An antibody Fv against molybdopterin-guanine dinucleotide biosynthesis protein B

The binder covers the C-terminal helix of molybdopterin-guanine dinucleotide biosynthesis protein B from Bacillaceae, together with the tail that follows it and the neighboring loops. This surface mixes aromatic and aliphatic side chains with charged ones. All structures and effects on binding described here are computed estimates, untested by experiment.

The target sequence is: MAMGVNPVILQIVGYQNSGKTTLMCQLIEEATRHNLRVGTMKHHGHGGKPDSASLNKDSDKHYAAGAVASAVEGAGVLQLTAQLNQDDPEGLLAVLQAMPLDLILIEGYKHWPYPKVVLLKNQQDEKLLEQVNHTIAVVSLEERPQMTTYPVFLRGDEEQLLLWLVSYIRRQQHA

The starting Fv is: VH: EVQLVESGGGLVQPGKSLKLSCEASGFKFDAFDMHWVRQAPGRGLESVAYITNYLGKTKYADAVKGRFTVSRDNAKNLLFLQMNILKSEDTAMYYCAREGMGLDYWGQGTMVTVSS VL: DIQMTQSPSSLPASLGDRVTINCQASQDVRNLLNWYQQKPGKAPKLLIYYAKNLADGVPSRFSGSGSGRDSSFTISSLESEDIGSYYCQQDLYYPFTFGPGTKLEIK

This is the structural model for those sequences.
Amino acid sequence: MAMGVNPVILQIVGYQNSGKTTLMCQLIEEATRHNLRVGTMKHHGHGGKPDSASLNKDSDKHYAAGAVASAVEGAGVLQLTAQLNQDDPEGLLAVLQAMPLDLILIEGYKHWPYPKVVLLKNQQDEKLLEQVNHTIAVVSLEERPQMTTYPVFLRGDEEQLLLWLVSYIRRQQHA
Amino acid sequence: EVQLVESGGGLVQPGKSLKLSCEASGFKFDAFDMHWVRQAPGRGLESVAYITNYLGKTKYADAVKGRFTVSRDNAKNLLFLQMNILKSEDTAMYYCAREGMGLDYWGQGTMVTVSS
Amino acid sequence: DIQMTQSPSSLPASLGDRVTINCQASQDVRNLLNWYQQKPGKAPKLLIYYAKNLADGVPSRFSGSGSGRDSSFTISSLESEDIGSYYCQQDLYYPFTFGPGTKLEIK
Repeated sequence: MAMGVNPVILQIVGYQNSGKTTLMCQLIEEATRHNLRVGTMKHHGHGGKPDSASLNKDSDKHYAAGAVASAVEGAGVLQLTAQLNQDDPEGLLAVLQAMPLDLILIEGYKHWPYPKVVLLKNQQDEKLLEQVNHTIAVVSLEERPQMTTYPVFLRGDEEQLLLWLVSYIRRQQHA
Repeated sequence: EVQLVESGGGLVQPGKSLKLSCEASGFKFDAFDMHWVRQAPGRGLESVAYITNYLGKTKYADAVKGRFTVSRDNAKNLLFLQMNILKSEDTAMYYCAREGMGLDYWGQGTMVTVSS
Repeated sequence: DIQMTQSPSSLPASLGDRVTINCQASQDVRNLLNWYQQKPGKAPKLLIYYAKNLADGVPSRFSGSGSGRDSSFTISSLESEDIGSYYCQQDLYYPFTFGPGTKLEIK
């Protein structure tokens, strides 16, 4: 696997209940059908640390004792807990970029600087477009707005959206 | 209204250089990948180059690699094609096109004639 | 490079006819195939994207179908403004290759 190829980075952003996780899963499935190796990252939106499902594993003991990063591997599956600088998007993504990935999909982190698909539930959500940078597409639950400033999809246009996103991703690869 | 306006075409001698420009308006230029497509007189359409919206990554047709350079200025809504070491087979109408779903908007083209 | 072919290269037809143009790719391009119309002296115009989807503002008499290596483009009832050349383009692998074109003429 070539570690020298930088993955395409794409964010999916939107307010609560805008369908981010559904689109994330749909895009992972479509990208995998096109033989893209996908990594993901999600912002834990309620603050604080993500919940741990592991209890008192040796790697959890190492971390509690003061290790800044603790990993466990079994049968080719890695679990990692690490203290990282939450204000450094490139530092956070560098952990994933150690993997031979073609695509990193990020759910949330709306103020991060990467290309974004912006999901809108309704017209009030349109203010999000002014709060983020690098919008490449807008997905609207409601009636399609008459705009040509971005590619616009209705939520029901899933096949067109997914084909467009894969085409976009391929154009960004190895350009 | 989406508009793309090419300029910079003309008559040039083989081996010389020419720089084409495309001015975009009516859309968020930095949200779109941009393309140059050419058409020799009486012939079909041929992809020349594209440049991505985010990192400015570029791709070139084999016939122009090493001779042509595509670039963009997102602050000024400009797309460029620097054409070096021009050959008679580069004679064509050059179109600027936007990548939406397909190449959904095209300029009117600017003609480049390479003749000794 | 993916080679694209079109048939027929020239297509004389009468007003009201159903017209079909075929496009073949040298390898699988899935659904990532577009159709363009070029009227004499004008820039190309996108009609169909991703095999079957009408571009904004394109009349419903235009349609597309197919996938993989084989696609087709149909005008259900030919109108006088439909005169021009028609090009397919695969949109999966760079260079995004166009077919050689089909010249549609009213006889």

Residues are numbered sequentially along each chain, without an antibody numbering scheme. Binder residues are called heavy or light.

In the starting model, heavy D33 and E99 form salt bridges with target R171, while heavy Y50 and light F96 lie against it. Heavy M101 and light Y50 cover a hydrophobic patch made of target F153, L163 and W164. Each variant is built on the current lead and compared with it, beginning with this design.

If heavy Y to E at position 50 and heavy T to Q at position 52 are introduced, binding is predicted to weaken greatly. In the lead, heavy Y50 rests against target R171 and hydrogen-bonds to its backbone, and heavy T52 touches target Q172. The variant cannot be placed reliably, so its contacts are unknown. Glutamate might seem a natural partner for arginine, but two acidic side chains already serve that role, and the ring may be the more useful feature. The lead is unchanged.

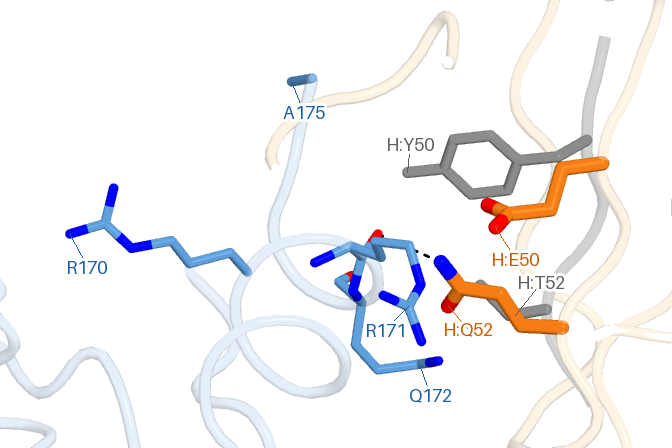
Heavy Y50E and T52Q near target R170, R171, Q172 and A175, with old side chains in gray, new ones in orange and target residues in blue. Dashes in these pictures mark polar contacts in a single prediction; some don't hold up in repeat predictions, and the text doesn't count them.

With heavy Y to D at position 50 and light L to Q at position 92, the predicted grip on the target is far looser, and the variant is dropped. No dependable binding arrangement emerges. Aspartate is probably too short to replace the tyrosine's contacts, while glutamine puts a polar group where light L92 leaned on target R170. Either swap could be responsible.

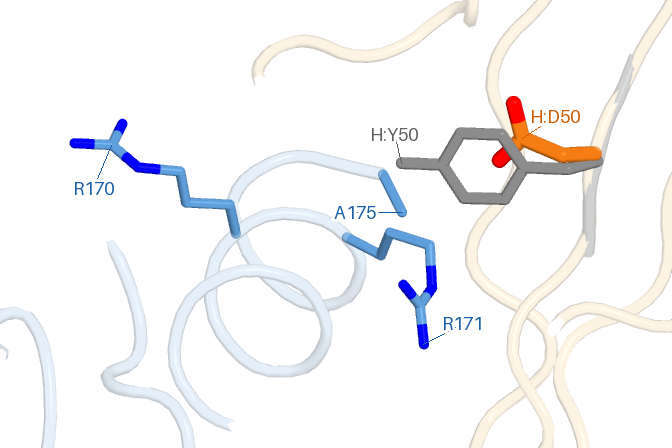
Heavy Y50D, laid onto the earlier design's pose, beside target R170, R171 and A175.

Once heavy G to N at position 100 and light L to F at position 92 are in place, the binder is expected to hold the target much more loosely. Heavy G100 hydrogen-bonds through its backbone to target W164 in the lead. Asparagine may suit that hydrophobic neighborhood poorly, or phenylalanine may crowd target R170, but the modeled complex is too uncertain to say. Neither swap is kept.

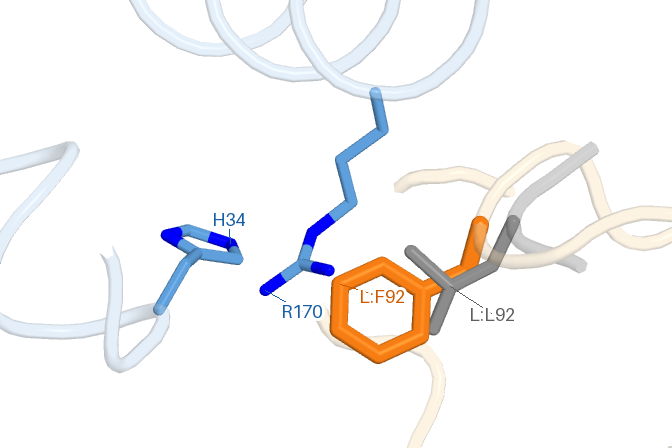
Light L92F with target H34 and R170.

The next variant combines heavy F to L at position 27 with light L to F at position 32, Y to F at position 50 and N to R at position 53. Their predicted effect is to weaken binding severely. Heavy F27 and light L32 only graze the target in the lead, whereas light Y50 covers target L163 and W164, and light N53 hydrogen-bonds to target Q160. With four changes and no trustworthy structure, the loss cannot be assigned to any one. The starting design remains the lead.

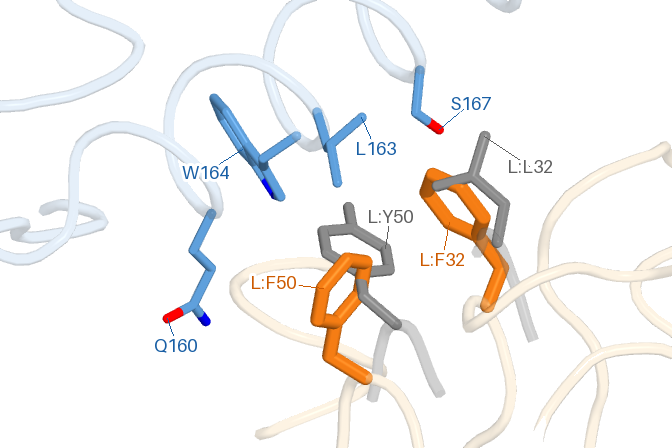
Light Y50F and L32F among target Q160, L163, W164 and S167.

Heavy Y to T at position 50 with light Y to F at position 93 is a probable large impairment, by prediction, and is set aside. Again the binder finds no convincing placement. Light Y93 makes only a glancing contact with target R170 and loses just a hydroxyl, so suspicion falls on heavy position 50. Threonine retains a hydroxyl but has neither the reach nor the flat face of tyrosine.

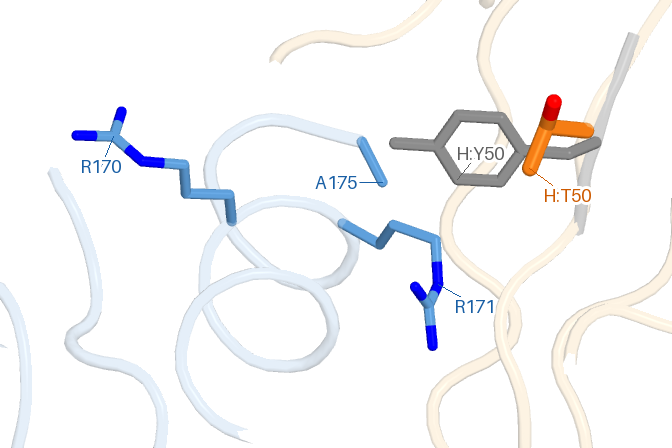
Heavy Y50T, superimposed on the earlier design's pose, near target R170, R171 and A175.

If heavy N to D at position 53 and K to T at position 57 are introduced with light Y to N at position 49 and Y to W at position 93, modeled binding weakens sharply. The heavy swaps alter hydrogen-bond partners of target Y168 and the Q172 backbone, respectively. The light tyrosines, of which Y49 is a framework residue, only skim the target. Disturbed hydrogen bonds are a possible cause, though the variant gives no reliable complex to check. The lead stands.

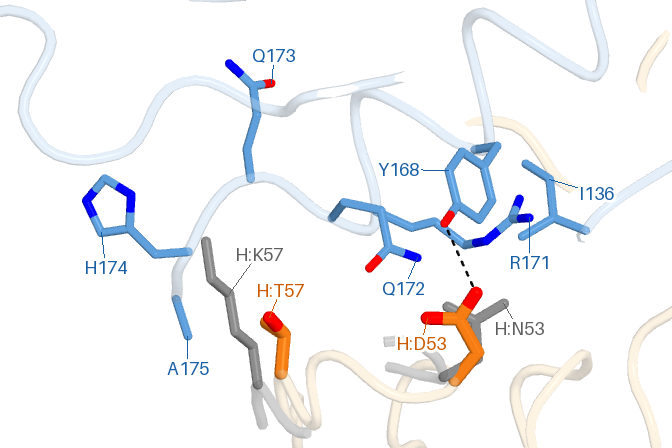
Heavy K57T and N53D beside target I136, Y168 and R171 through A175.

With light L to F at position 32 alone, the computed grip is far tighter, and this variant becomes the current lead. The leucine merely brushed target L163 and S167, whereas the phenylalanine sits firmly against L163, V166 and S167. The larger ring appears to fill spare room along the helix. Elsewhere, light L92 gains a backbone hydrogen bond to target R170 and heavy K57 settles against target Q172, while heavy K28, D33 and Y54 lose hydrogen bonds. The same swap was part of an earlier four-swap variant, so that loss probably came from its companions or from the combination.

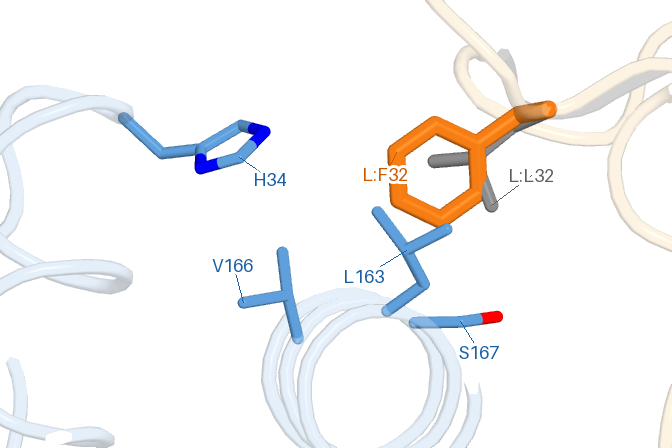
Light L32F with target H34, L163, V166 and S167.

Once heavy F to Y at position 32, G to F at position 100 and M to Q at position 101 join light N to K at position 31, the binder is predicted to bind more tightly. Heavy F100 trades the glycine's backbone hydrogen bond for ring contacts with target P151, F153 and W164. Heavy Q101 keeps the methionine's contacts with target F153 and W164, and heavy Y32 retains target P151 but gives up T149 and Y150. Light K31 turns a hydrogen bond with target E159 into a salt bridge and also reaches target L163, while light R30 loses a hydrogen bond to target H34.

Better coverage of the aromatic patch and the new charge pair are both plausible contributors, although no swap is isolated. Position 100 of the heavy chain evidently need not be glycine. All four swaps enter the lead.

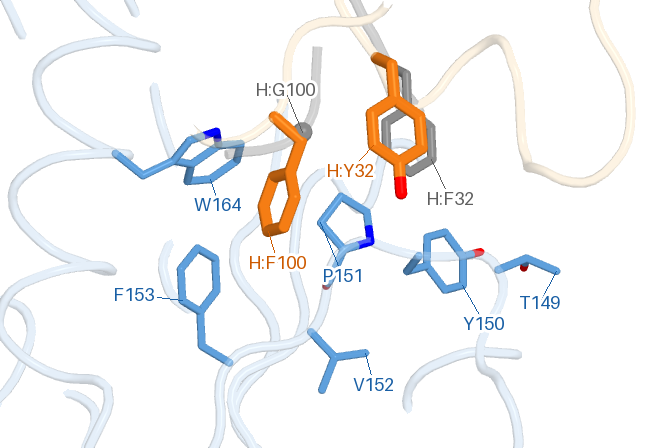
Heavy F32Y and G100F beside target T149 through F153 and W164.

The predicted effect of heavy K to R at position 59 with light Y to I at position 93 is to leave binding about as it is. The arginine keeps the lysine's hydrogen bond to the target Q173 backbone, adds one to the H174 backbone and touches A175. The isoleucine loses most of the contact that light Y93 now makes with target R170. These changes may offset each other, or both may matter little. Neither is carried forward.

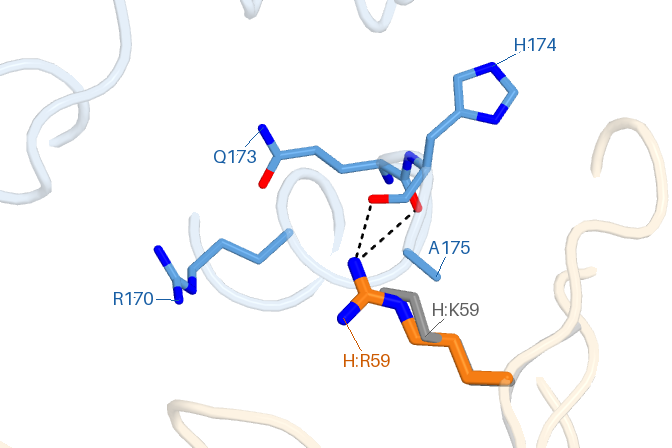
Heavy K59R near target R170, Q173, H174 and A175.

Light Y to R at position 50 with light F to M at position 96 is, in the model, a probable impairment. The arginine hydrogen-bonds to the target Q160 backbone and still touches L163, but abandons W164. The methionine loses the ring's contact with target R171. Light Y94 gains hydrogen bonds to target S167 and R171, while the salt bridge from light K52 to target E159 is among the contacts lost. The new polar contacts apparently do not repay these losses, and the lead is retained.

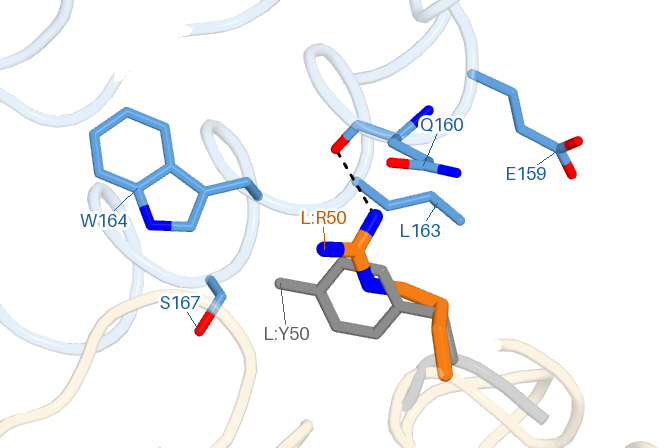
Light Y50R with target E159, Q160, L163, W164 and S167.

If heavy K to P at position 28 and heavy D to E at position 33 are introduced, predicted binding stays about the same. Proline keeps contact with target T149 but loses Y150. Glutamate preserves the salt bridge to target R171 and the hydrogen bond to Q172, and its extra length brings it against Y168. Either acid seems able to serve here. The lead does not change.

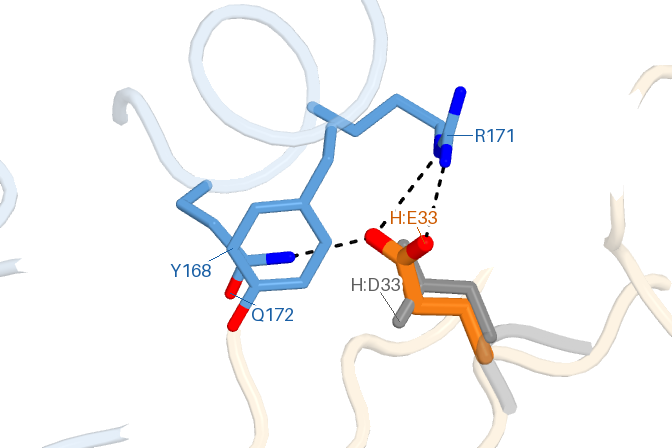
Heavy D33E beside target Y168, R171 and Q172.

With heavy Y to R at position 50 and light Y to P at position 50, the expected grip is far looser, and the variant is discarded. Its position on the target is unresolved. Arginine would bring like charge next to target R171, and proline removes the ring covering target L163 and W164 while constraining its own loop. Acidic, small polar and basic replacements for heavy Y50 have all fared badly, though always alongside another swap.

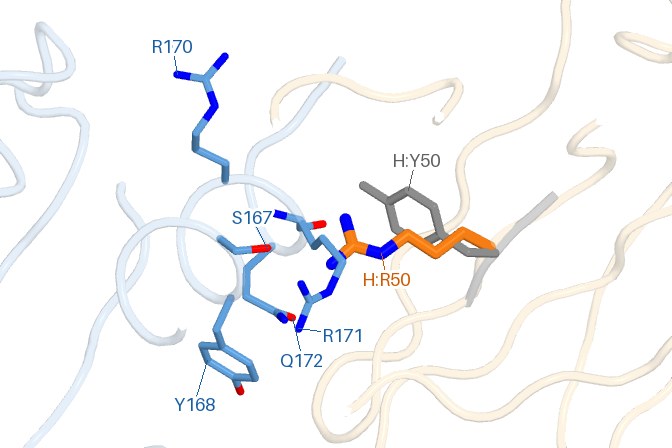
Heavy Y50R, laid onto the earlier design's pose, among target S167, Y168, R170, R171 and Q172.

Once heavy A to I at position 31 and light F to Y at position 96 are made, the modeled binder holds the target more tightly, and this becomes the lead. The alanine only grazed the surface around target Y150, whereas isoleucine makes solid contact with that residue. Light Y96 touches target R171 less than phenylalanine did, but heavy D33 and T52 close in on it, and heavy K57 gains a hydrogen bond to target H174. Light K31 loses its salt bridge, and light F32 its contact with target S167. The added hydrophobic contact at heavy position 31 is an attractive explanation, but the two swaps are not separated.

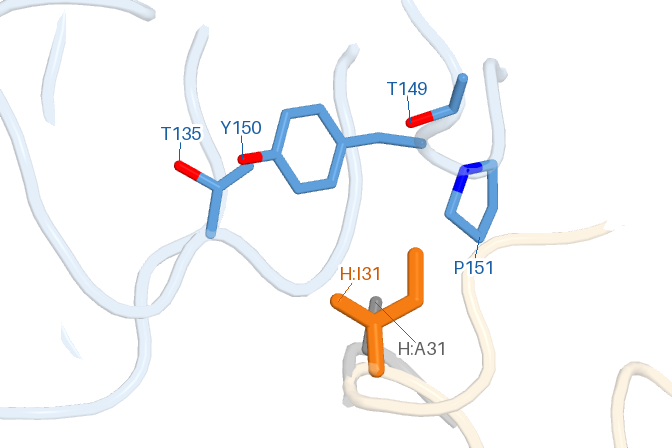
Heavy A31I with target T135, T149, Y150 and P151.

The predicted effect of light N to G at position 53 is to leave binding essentially unchanged. Glycine gives up the hydrogen bond and side-chain contact with target Q160. Meanwhile light K31 regains its salt bridge to target E159, and light R30 shifts a hydrogen bond from the target R33 backbone to H34. The Q160 contact thus seems dispensable, or readily compensated. The lead keeps its asparagine.

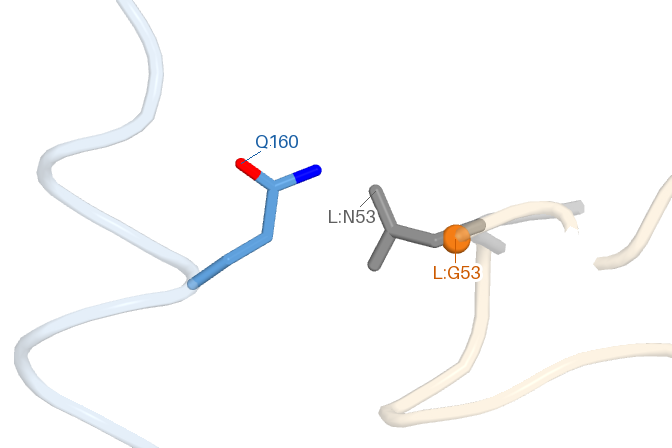
Light N53G beside target Q160.

The best design overall carries heavy I31, Y32, F100 and Q101 with light K31, F32 and Y96. It is predicted to bind far better than the start, with a confidently modeled interface.

Its sequence is: VH: EVQLVESGGGLVQPGKSLKLSCEASGFKFDIYDMHWVRQAPGRGLESVAYITNYLGKTKYADAVKGRFTVSRDNAKNLLFLQMNILKSEDTAMYYCAREFQGLDYWGQGTMVTVSS VL: DIQMTQSPSSLPASLGDRVTINCQASQDVRKFLNWYQQKPGKAPKLLIYYAKNLADGVPSRFSGSGSGRDSSFTISSLESEDIGSYYCQQDLYYPYTFGPGTKLEIK

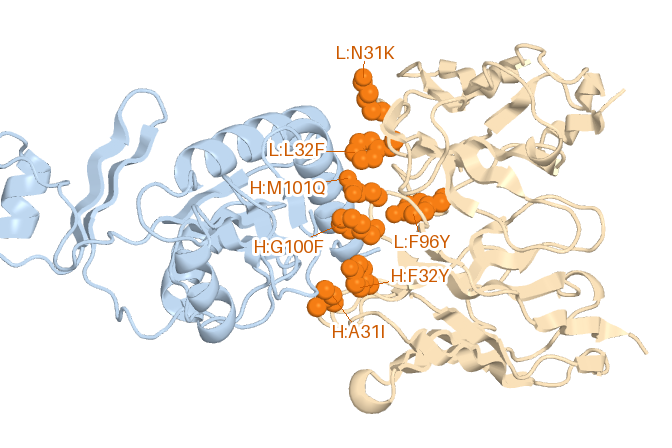
The whole final complex, with the target in pale blue, the binder in pale orange and side chains that differ from the start as orange spheres.

The predictions favor a binder that covers this target's hydrophobic surface with large side chains. The clearest case is phenylalanine at light position 32, against target L163 and V166. With less direct evidence, they favor phenylalanine at heavy 100 over target P151, F153 and W164, tyrosine at light 50 over L163 and W164, and isoleucine at heavy 31 against Y150. Target R171 is well served by acids at heavy 33 and 99 together with tyrosine at heavy 50, and leucine at light 92 suits target R170.

Light positions 53 and 93 and heavy positions 28 and 59 appear more tolerant, and extra hydrogen bonds do not by themselves improve predicted binding. The main swaps to avoid are those that replace the tyrosine at position 50 of either chain with a charged or small side chain.